# Exploring a minibinder for ribosomal protein uL24

Our target is the bacterial large ribosomal subunit protein uL24.

Target sequence: MKIRKNDTVEVIAGKDRGKRGRVVQTIPRENRVVVEGINLVTRHQKARPTTSRATPQTQTGRVVKPAPLHVSKVMLVCPRCNQRTRIAISFTTDGKRVRTCKKCKEYIDSV

Starting binder: GMTIREFMELAGYDEEDYQKFLNHPEREEMERAFARAQERARGAKSEDEYFDRLHDEIGPRIVEMVQ

In silico complex, binder last:
């Protein structure tokens, strides 16, 4: 899986299309990522929104958290050109595998 | 209908990725799966919804084939 924790990604399909977020967790075994602020779901034992109050609280009965999203629905946002892109794998002169933006051809990782 | 090449271009894949798909042993099964996914997506109300439905069914398999 080419997407790493702390990458910024943009959603390209679904209800959150066009939104960007930071990857807070990866699940390589399933090719899924958890993206901050994206794919938010309400979880609790009786997952029913309480609409009779002014503002539903997240502290009791309802937990709003990002659910895992398959990597096919996101693209990396290159930190150099700020465009969504697919990732190419390149090798440095040292022989290390590095991620390269297919659009601007720059290294995605500075380390 | 949309071809799988057109789908892959819209999903951000390039020619190298498409060549990996073409050379994949499951290519023919995937072509059939894509055709069925298009049939199920025919009821979509917009191009965005149509693409989203295809993405839900086909996207994960494309990632596996070209990675």

All the structures and binding effects we discuss are computed predictions, not experimental findings.

## 1. D14E, H55L and P60L

With D14E, H55L and P60L in place, the binder appears in the prediction to underperform the starting sequence. Originally, its loop residue D14 forms a salt bridge with target K102, while in helix 4, H55 rests against target A13 and S72, and P60 against target H70. The mutant cannot be placed reliably on the target, so we cannot trace the loss to any one contact. We keep the start as our parent sequence.

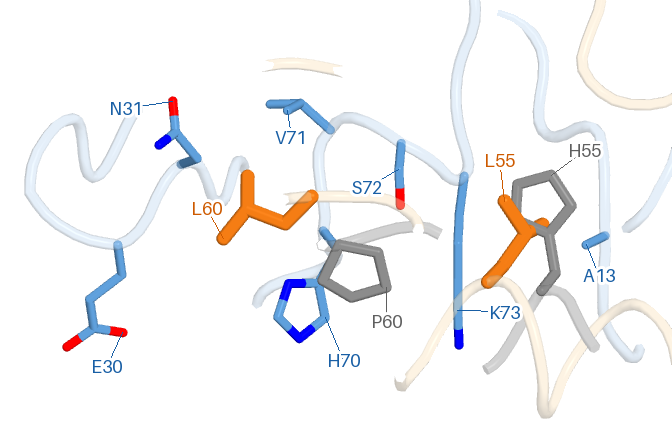
H55L and P60L near target A13, H70, S72 and K73, with old side chains gray, new ones orange and target residues blue. Here and below, any dashes link polar atoms that lie close in one sampled model; the discussion ignores those that don't recur across predictions.

## 2. Y13R, Q38M and H55L

Predicted binding by the Y13R, Q38M and H55L mutant surpasses that of the parent sequence. L55 lies against target I12, S72 and K73, where leucine may suit the isoleucine and the lysine's hydrocarbon stem. In the binder's loop, Y13 leans on target R86, whereas R13 only grazes it. Position 38, in helix 3, makes no lasting contact either way. Elsewhere, binder V63 reaches target N31, and binder A11 loses its backbone hydrogen bond to target R86. We cannot apportion the credit, and all three mutations go forward.

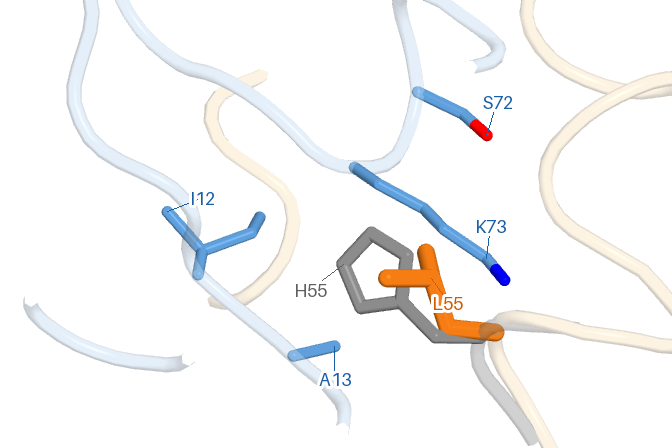
H55L beside target I12, A13, S72 and K73.

## 3. G12Q, G59Q and P60L

After G12Q, G59Q and P60L, the modelled interface is plausibly far less stable. Both glycines sit just within reach of the target, G12 by its M75 and R86, and G59 by its S72, while P60 meets target H70. Larger side chains may crowd these spots, but we have no dependable placement to check that against. The parent sequence stays.

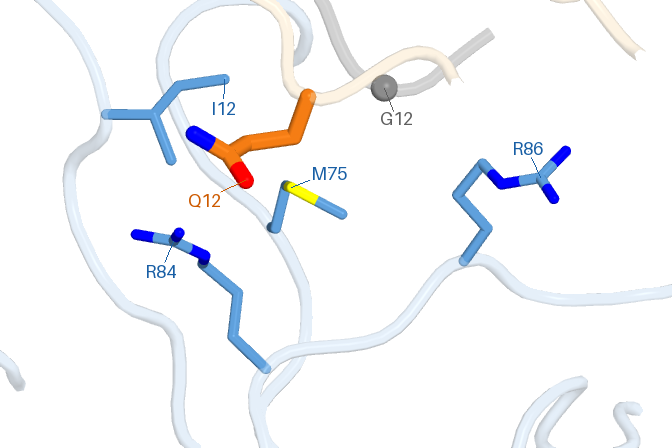
G12Q near target I12, M75, R84 and R86.

## 4. Q67H

According to the prediction, Q67H makes the binder much worse at holding the target. This is the binder's last residue, and as glutamine it merely brushes target N31. With histidine, the binding arrangement becomes uncertain. So faint a contact does not explain so large a loss. We keep the glutamine.

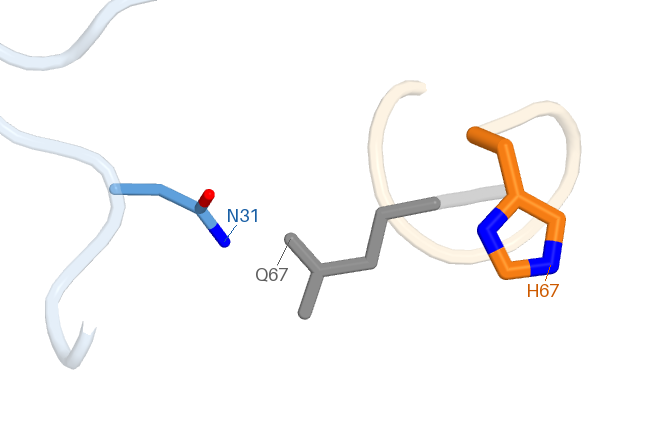
Q67H beside target N31.

## 5. L10R and M30F

With L10R and M30F in place, the binder is predicted to outperform the parent sequence. In helix 1, L10 skims target I12, whereas R10 brings its positive charge near target R17, which should be repulsive. Binder V63 also loses touch with target N31, so the contacts do not account for the gain. Position 30, in helix 3, has no steady partner on the target; phenylalanine might help the binder's own fold, but that is a guess. We adopt both mutations.

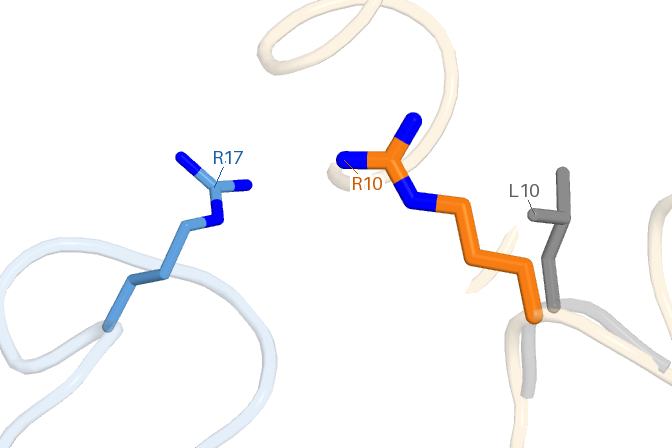
L10R beside target R17.

## 6. R10L and D52Q

The binder carrying R10L and D52Q appears in the prediction to fall far short of the parent sequence. Position 10 returns to its light touch on target I12. In helix 4, D52 sits against target A13, hydrogen-bonds to the backbone of target G14 and forms a salt bridge with target R17. Q52 keeps only the A13 contact, and binder D48 and F51 lose contacts too. The short aspartate probably fits this loop better, though the two mutations are not separated here. We take neither.

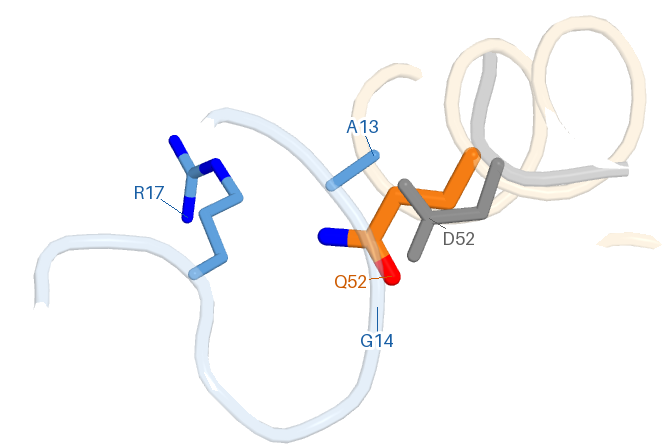
D52Q with target A13, G14 and R17.

## 7. D48P, V63A and Q67D

Computed binding by the D48P, V63A and Q67D mutant resembles that of the parent sequence. In helix 4, proline gives up D48's salt bridge and backbone hydrogen bond with target R17, and the shortened A63 hardly reaches target S72. D67 finds no lasting partner here. Meanwhile, binder A11 and R13 engage target R86, which may offset the losses. The parent sequence is unchanged.

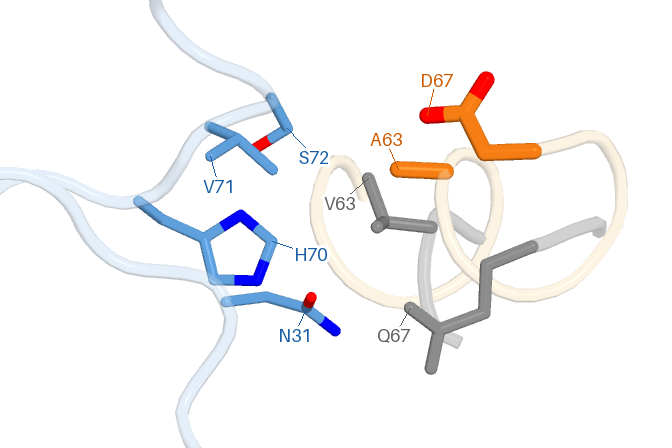
V63A and Q67D near target N31, H70, V71 and S72.

## 8. I58Q

After I58Q, the modelled interface is plausibly as stable as before. Position 58 belongs to helix 4, but neither isoleucine nor glutamine steadily contacts the target, which probably explains why a polar replacement is tolerated. We stay with I58.

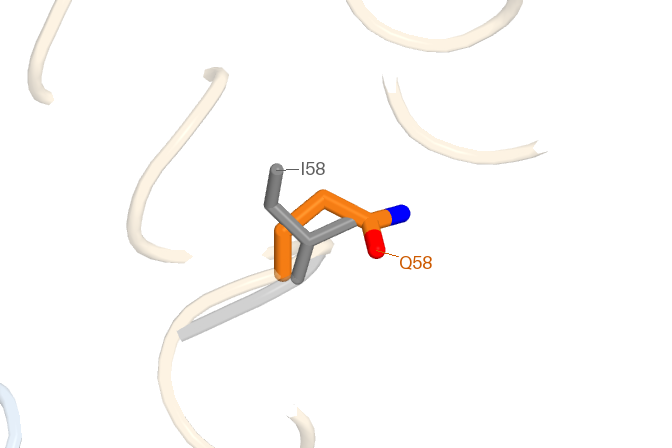
I58Q, with no target residue close enough to be drawn.

## 9. Q67D

According to the prediction, Q67D alone makes the binder better at holding the target. Where glutamine brushes target N31, aspartate forms a salt bridge with target K2, and binder R13 also settles against target R86. The new charge pair plausibly fastens the binder's tail. Mutant 7 has the same aspartate with neither the bridge nor a net gain, so the benefit may depend on the surrounding sequence. Q67D joins the parent sequence.

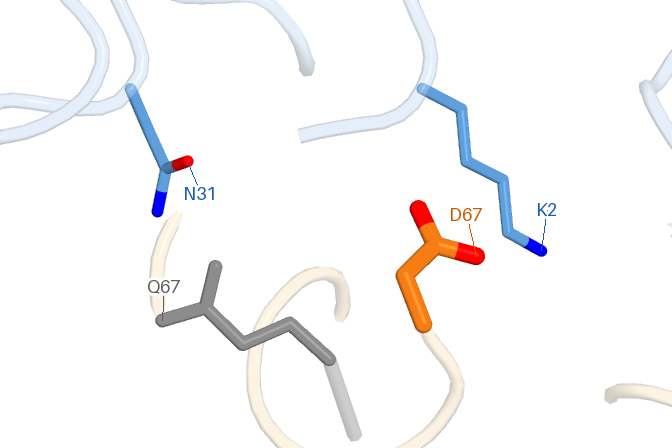
Q67D with target K2 and N31.

## 10. D48L and L55V

With D48L and L55V in place, the binder is predicted to underperform the parent sequence. L48 still lies against target R17 but cannot pair with its charge. V55 touches target A13 instead of S72 and K73. Since mutant 7 tolerates losing D48, we might suspect valine's shorter reach or its poorer fit to a helix, though this pair cannot prove it. Both are dropped.

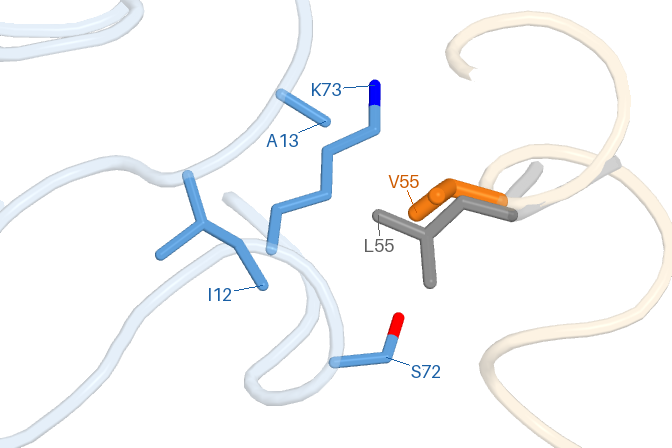
L55V among target I12, A13, S72 and K73.

## 11. G12Q, E16A and F51L

With G12Q, E16A and F51L, the modelled binder appears to underperform the parent sequence by a wide margin. In the current parent sequence, G12 makes a backbone hydrogen bond to target R86, E16 in helix 2 pairs with target K102, and F51 in helix 4 covers target A13. The mutant has no reliable placement, so any of these could matter, although G12Q also features in the steep drop of mutant 3. We carry none forward.

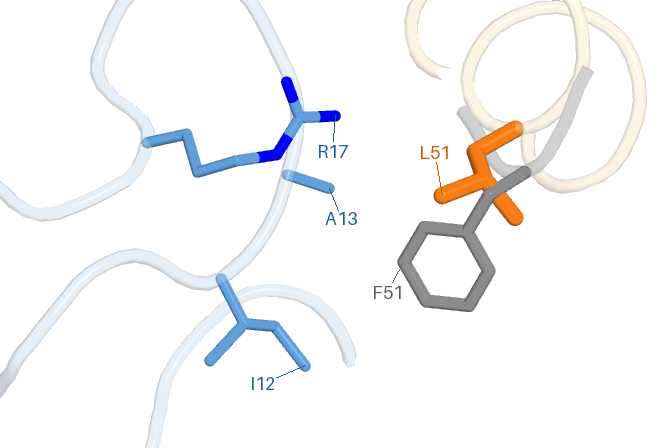
F51L near target I12, A13 and R17, with the mutant laid onto the parent's pose.

## 12. L55M

Predicted binding by the L55M mutant resembles that of the parent sequence. Methionine keeps leucine's contacts with target S72 and K73 and adds target A13, while binder D52 loses its own contact with that alanine. Either fairly long, nonpolar side chain seems to serve, and we retain leucine.

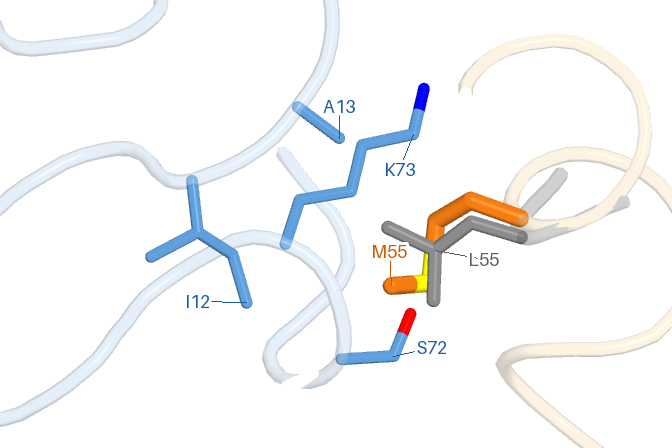
L55M among target I12, A13, S72 and K73.

## 13. D52W and P60T

After D52W and P60T, the computed interface is plausibly much less stable. T60 still meets target H70, as proline does. W52 lies over target A13 and G14, but loses aspartate's hydrogen bond to that glycine and its salt bridge with target R17. Bulk seems a poor substitute for those polar contacts, though removing the proline may also alter helix 4. We discard both.

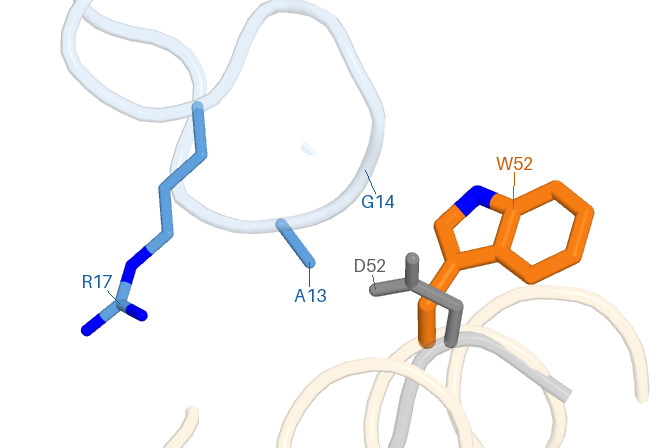
D52W with target A13, G14 and R17.

## 14. A11I and Y50F

According to the prediction, A11I and Y50F make the binder far worse at holding the target. In helix 1, I11 presses against target I12, which alanine only grazes. Position 50, in helix 4, has no steady target contact either way, and binder V63 loses target H70. The contacts do not readily explain a drop this large. Isoleucine might wedge the partners apart, or the tyrosine hydroxyl might support the binder's fold. Neither mutation is kept.

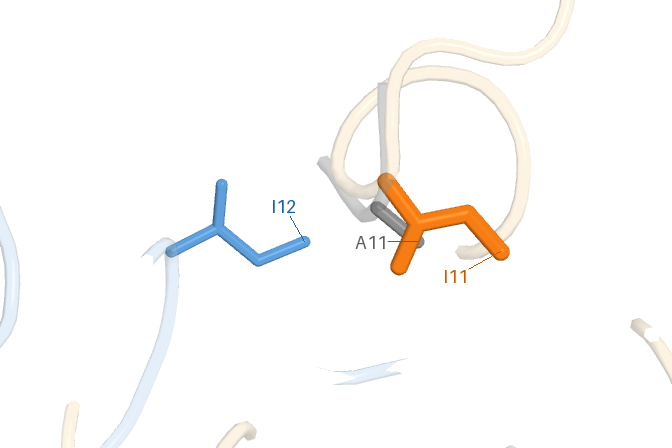
A11I beside target I12.

## 15. D48Q

With D48Q in place, the binder is predicted to match the parent sequence. Glutamine stays against target R17, but that arginine loses its salt bridges to binder D48 and D52, and binder L55 slips off target S72. Binder R10 is also no longer close to the arginine, and less repulsion may compensate. These salt bridges therefore look dispensable here. We keep D48.

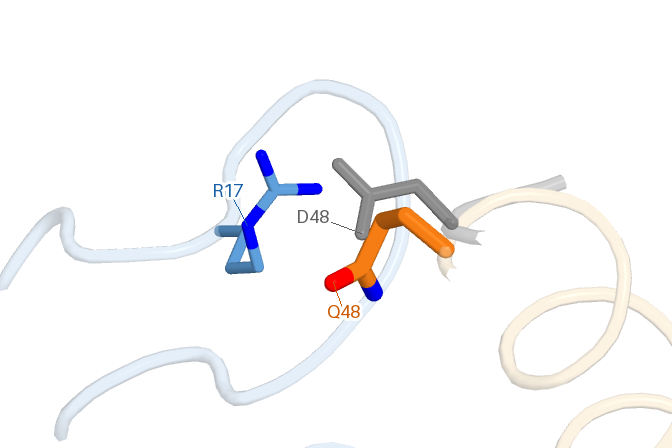
D48Q beside target R17.

## 16. G12R

With G12R, the binder appears in the prediction to fall far behind the parent sequence. Glycine offers a backbone hydrogen bond to target R86, and with arginine we get no trustworthy arrangement at all. This time position 12 changes alone. Charge repulsion could contribute, but the losses with neutral glutamine suggest that the loop needs glycine's small size or backbone freedom. G12 stays.

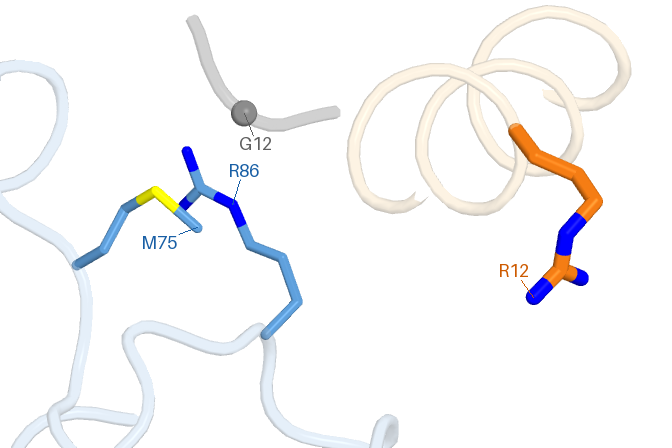
G12R near target M75 and R86, with the mutant laid onto the parent's pose.

## 17. G12D and R13T

Predicted binding by the G12D and R13T mutant trails far behind that of the parent sequence. Both original residues contact target R86, and adding an acid while removing a positive charge might seem to suit it. Yet the mutant cannot be positioned with confidence. That fits a need for glycine regardless of charge, although R13T may share the blame. We leave both behind.

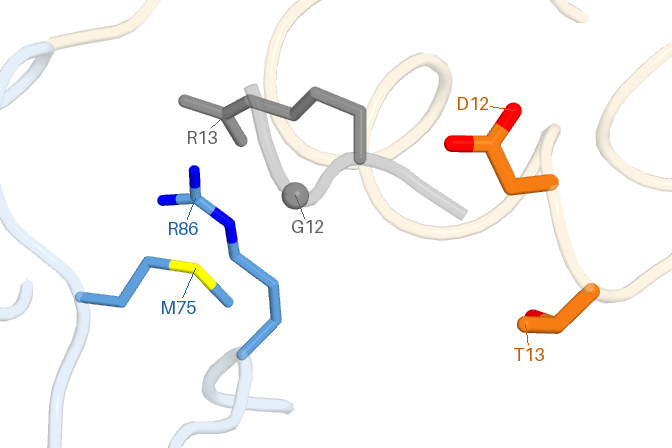
G12D and R13T near target M75 and R86, with the mutant laid onto the parent's pose.

## 18. R13K, D17N and F51I

After R13K, D17N and F51I, the modelled interface is plausibly less stable. Firm contacts fade to glancing ones, for K13 with target R86 and for I51 with target A13. Binder position 17, in helix 2, has no lasting partner before or after. Binder D52 also trades its polar bonds with target G14 and R17 for a salt bridge with target K73. Looser packing and this rearrangement may both contribute, and the parent sequence stands.

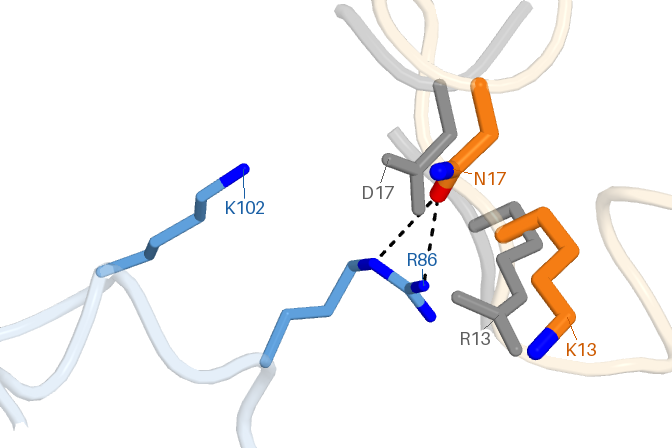
R13K and D17N with target R86 and K102.

## 19. R13W and E64R

According to the prediction, R13W and E64R make the binder better at holding the target. W13 keeps the contact with target R86 without putting like charges together, and an aromatic ring is a natural partner for arginine. Position 64, in helix 4, makes no steady contact either way, while binder D17 gains a salt bridge with target K102. Tryptophan offers the more direct explanation, but we cannot exclude a role for E64R. We keep both.

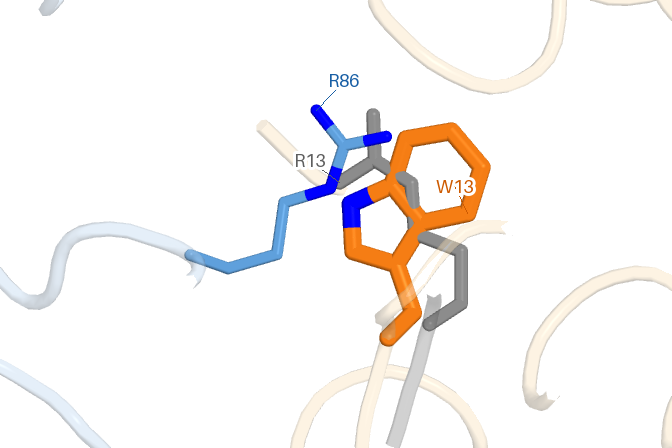
R13W beside target R86.

## What the predictions favor

Mutant 19 is our best design, with a confidently modelled interface and far better predicted binding than the start. Relative to that start, it carries L10R, Y13W, M30F, Q38M, H55L, E64R and Q67D.

Final binder: GMTIREFMERAGWDEEDYQKFLNHPEREEFERAFARAMERARGAKSEDEYFDRLLDEIGPRIVRMVD

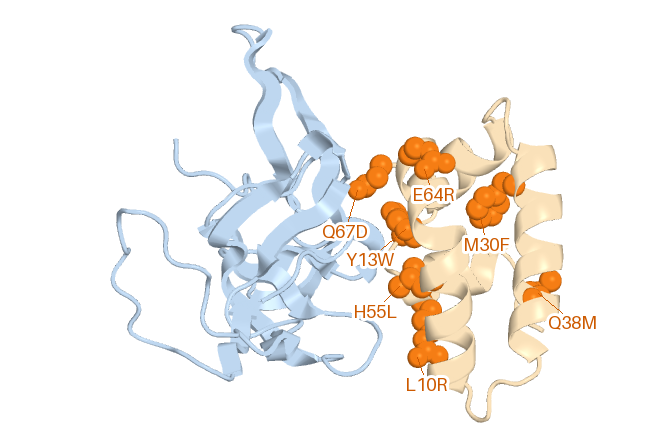
The final complex, with the target pale blue, the binder pale orange and side chains that differ from the start as orange spheres.

So what does uL24 want? The predictions favor acids facing its basic residues: binder D14, E16 and D17 around target K102, D56 at target K73, and D67 at target K2. Of these, only D67 shows its benefit in isolation. They also favor aspartate at binder position 52, perhaps chiefly for its hydrogen bond to target G14, whereas position 48 can do without its charge.

For packing, they favor an aromatic residue at binder position 13 against target R86, F51 against target A13, and leucine or methionine at 55 against target S72 and K73. Binder P60 and V63 continue that surface by target H70.

As for what to avoid, replacing binder D52 or P60, shrinking F51 or L55, and enlarging A11 all accompany weaker predicted binding, though always alongside other mutations. Histidine at 67 is costly by itself. Above all, the predictions favor leaving binder G12 alone, since every mutant that replaces it, whether with a neutral, positive or negative residue, fares far worse.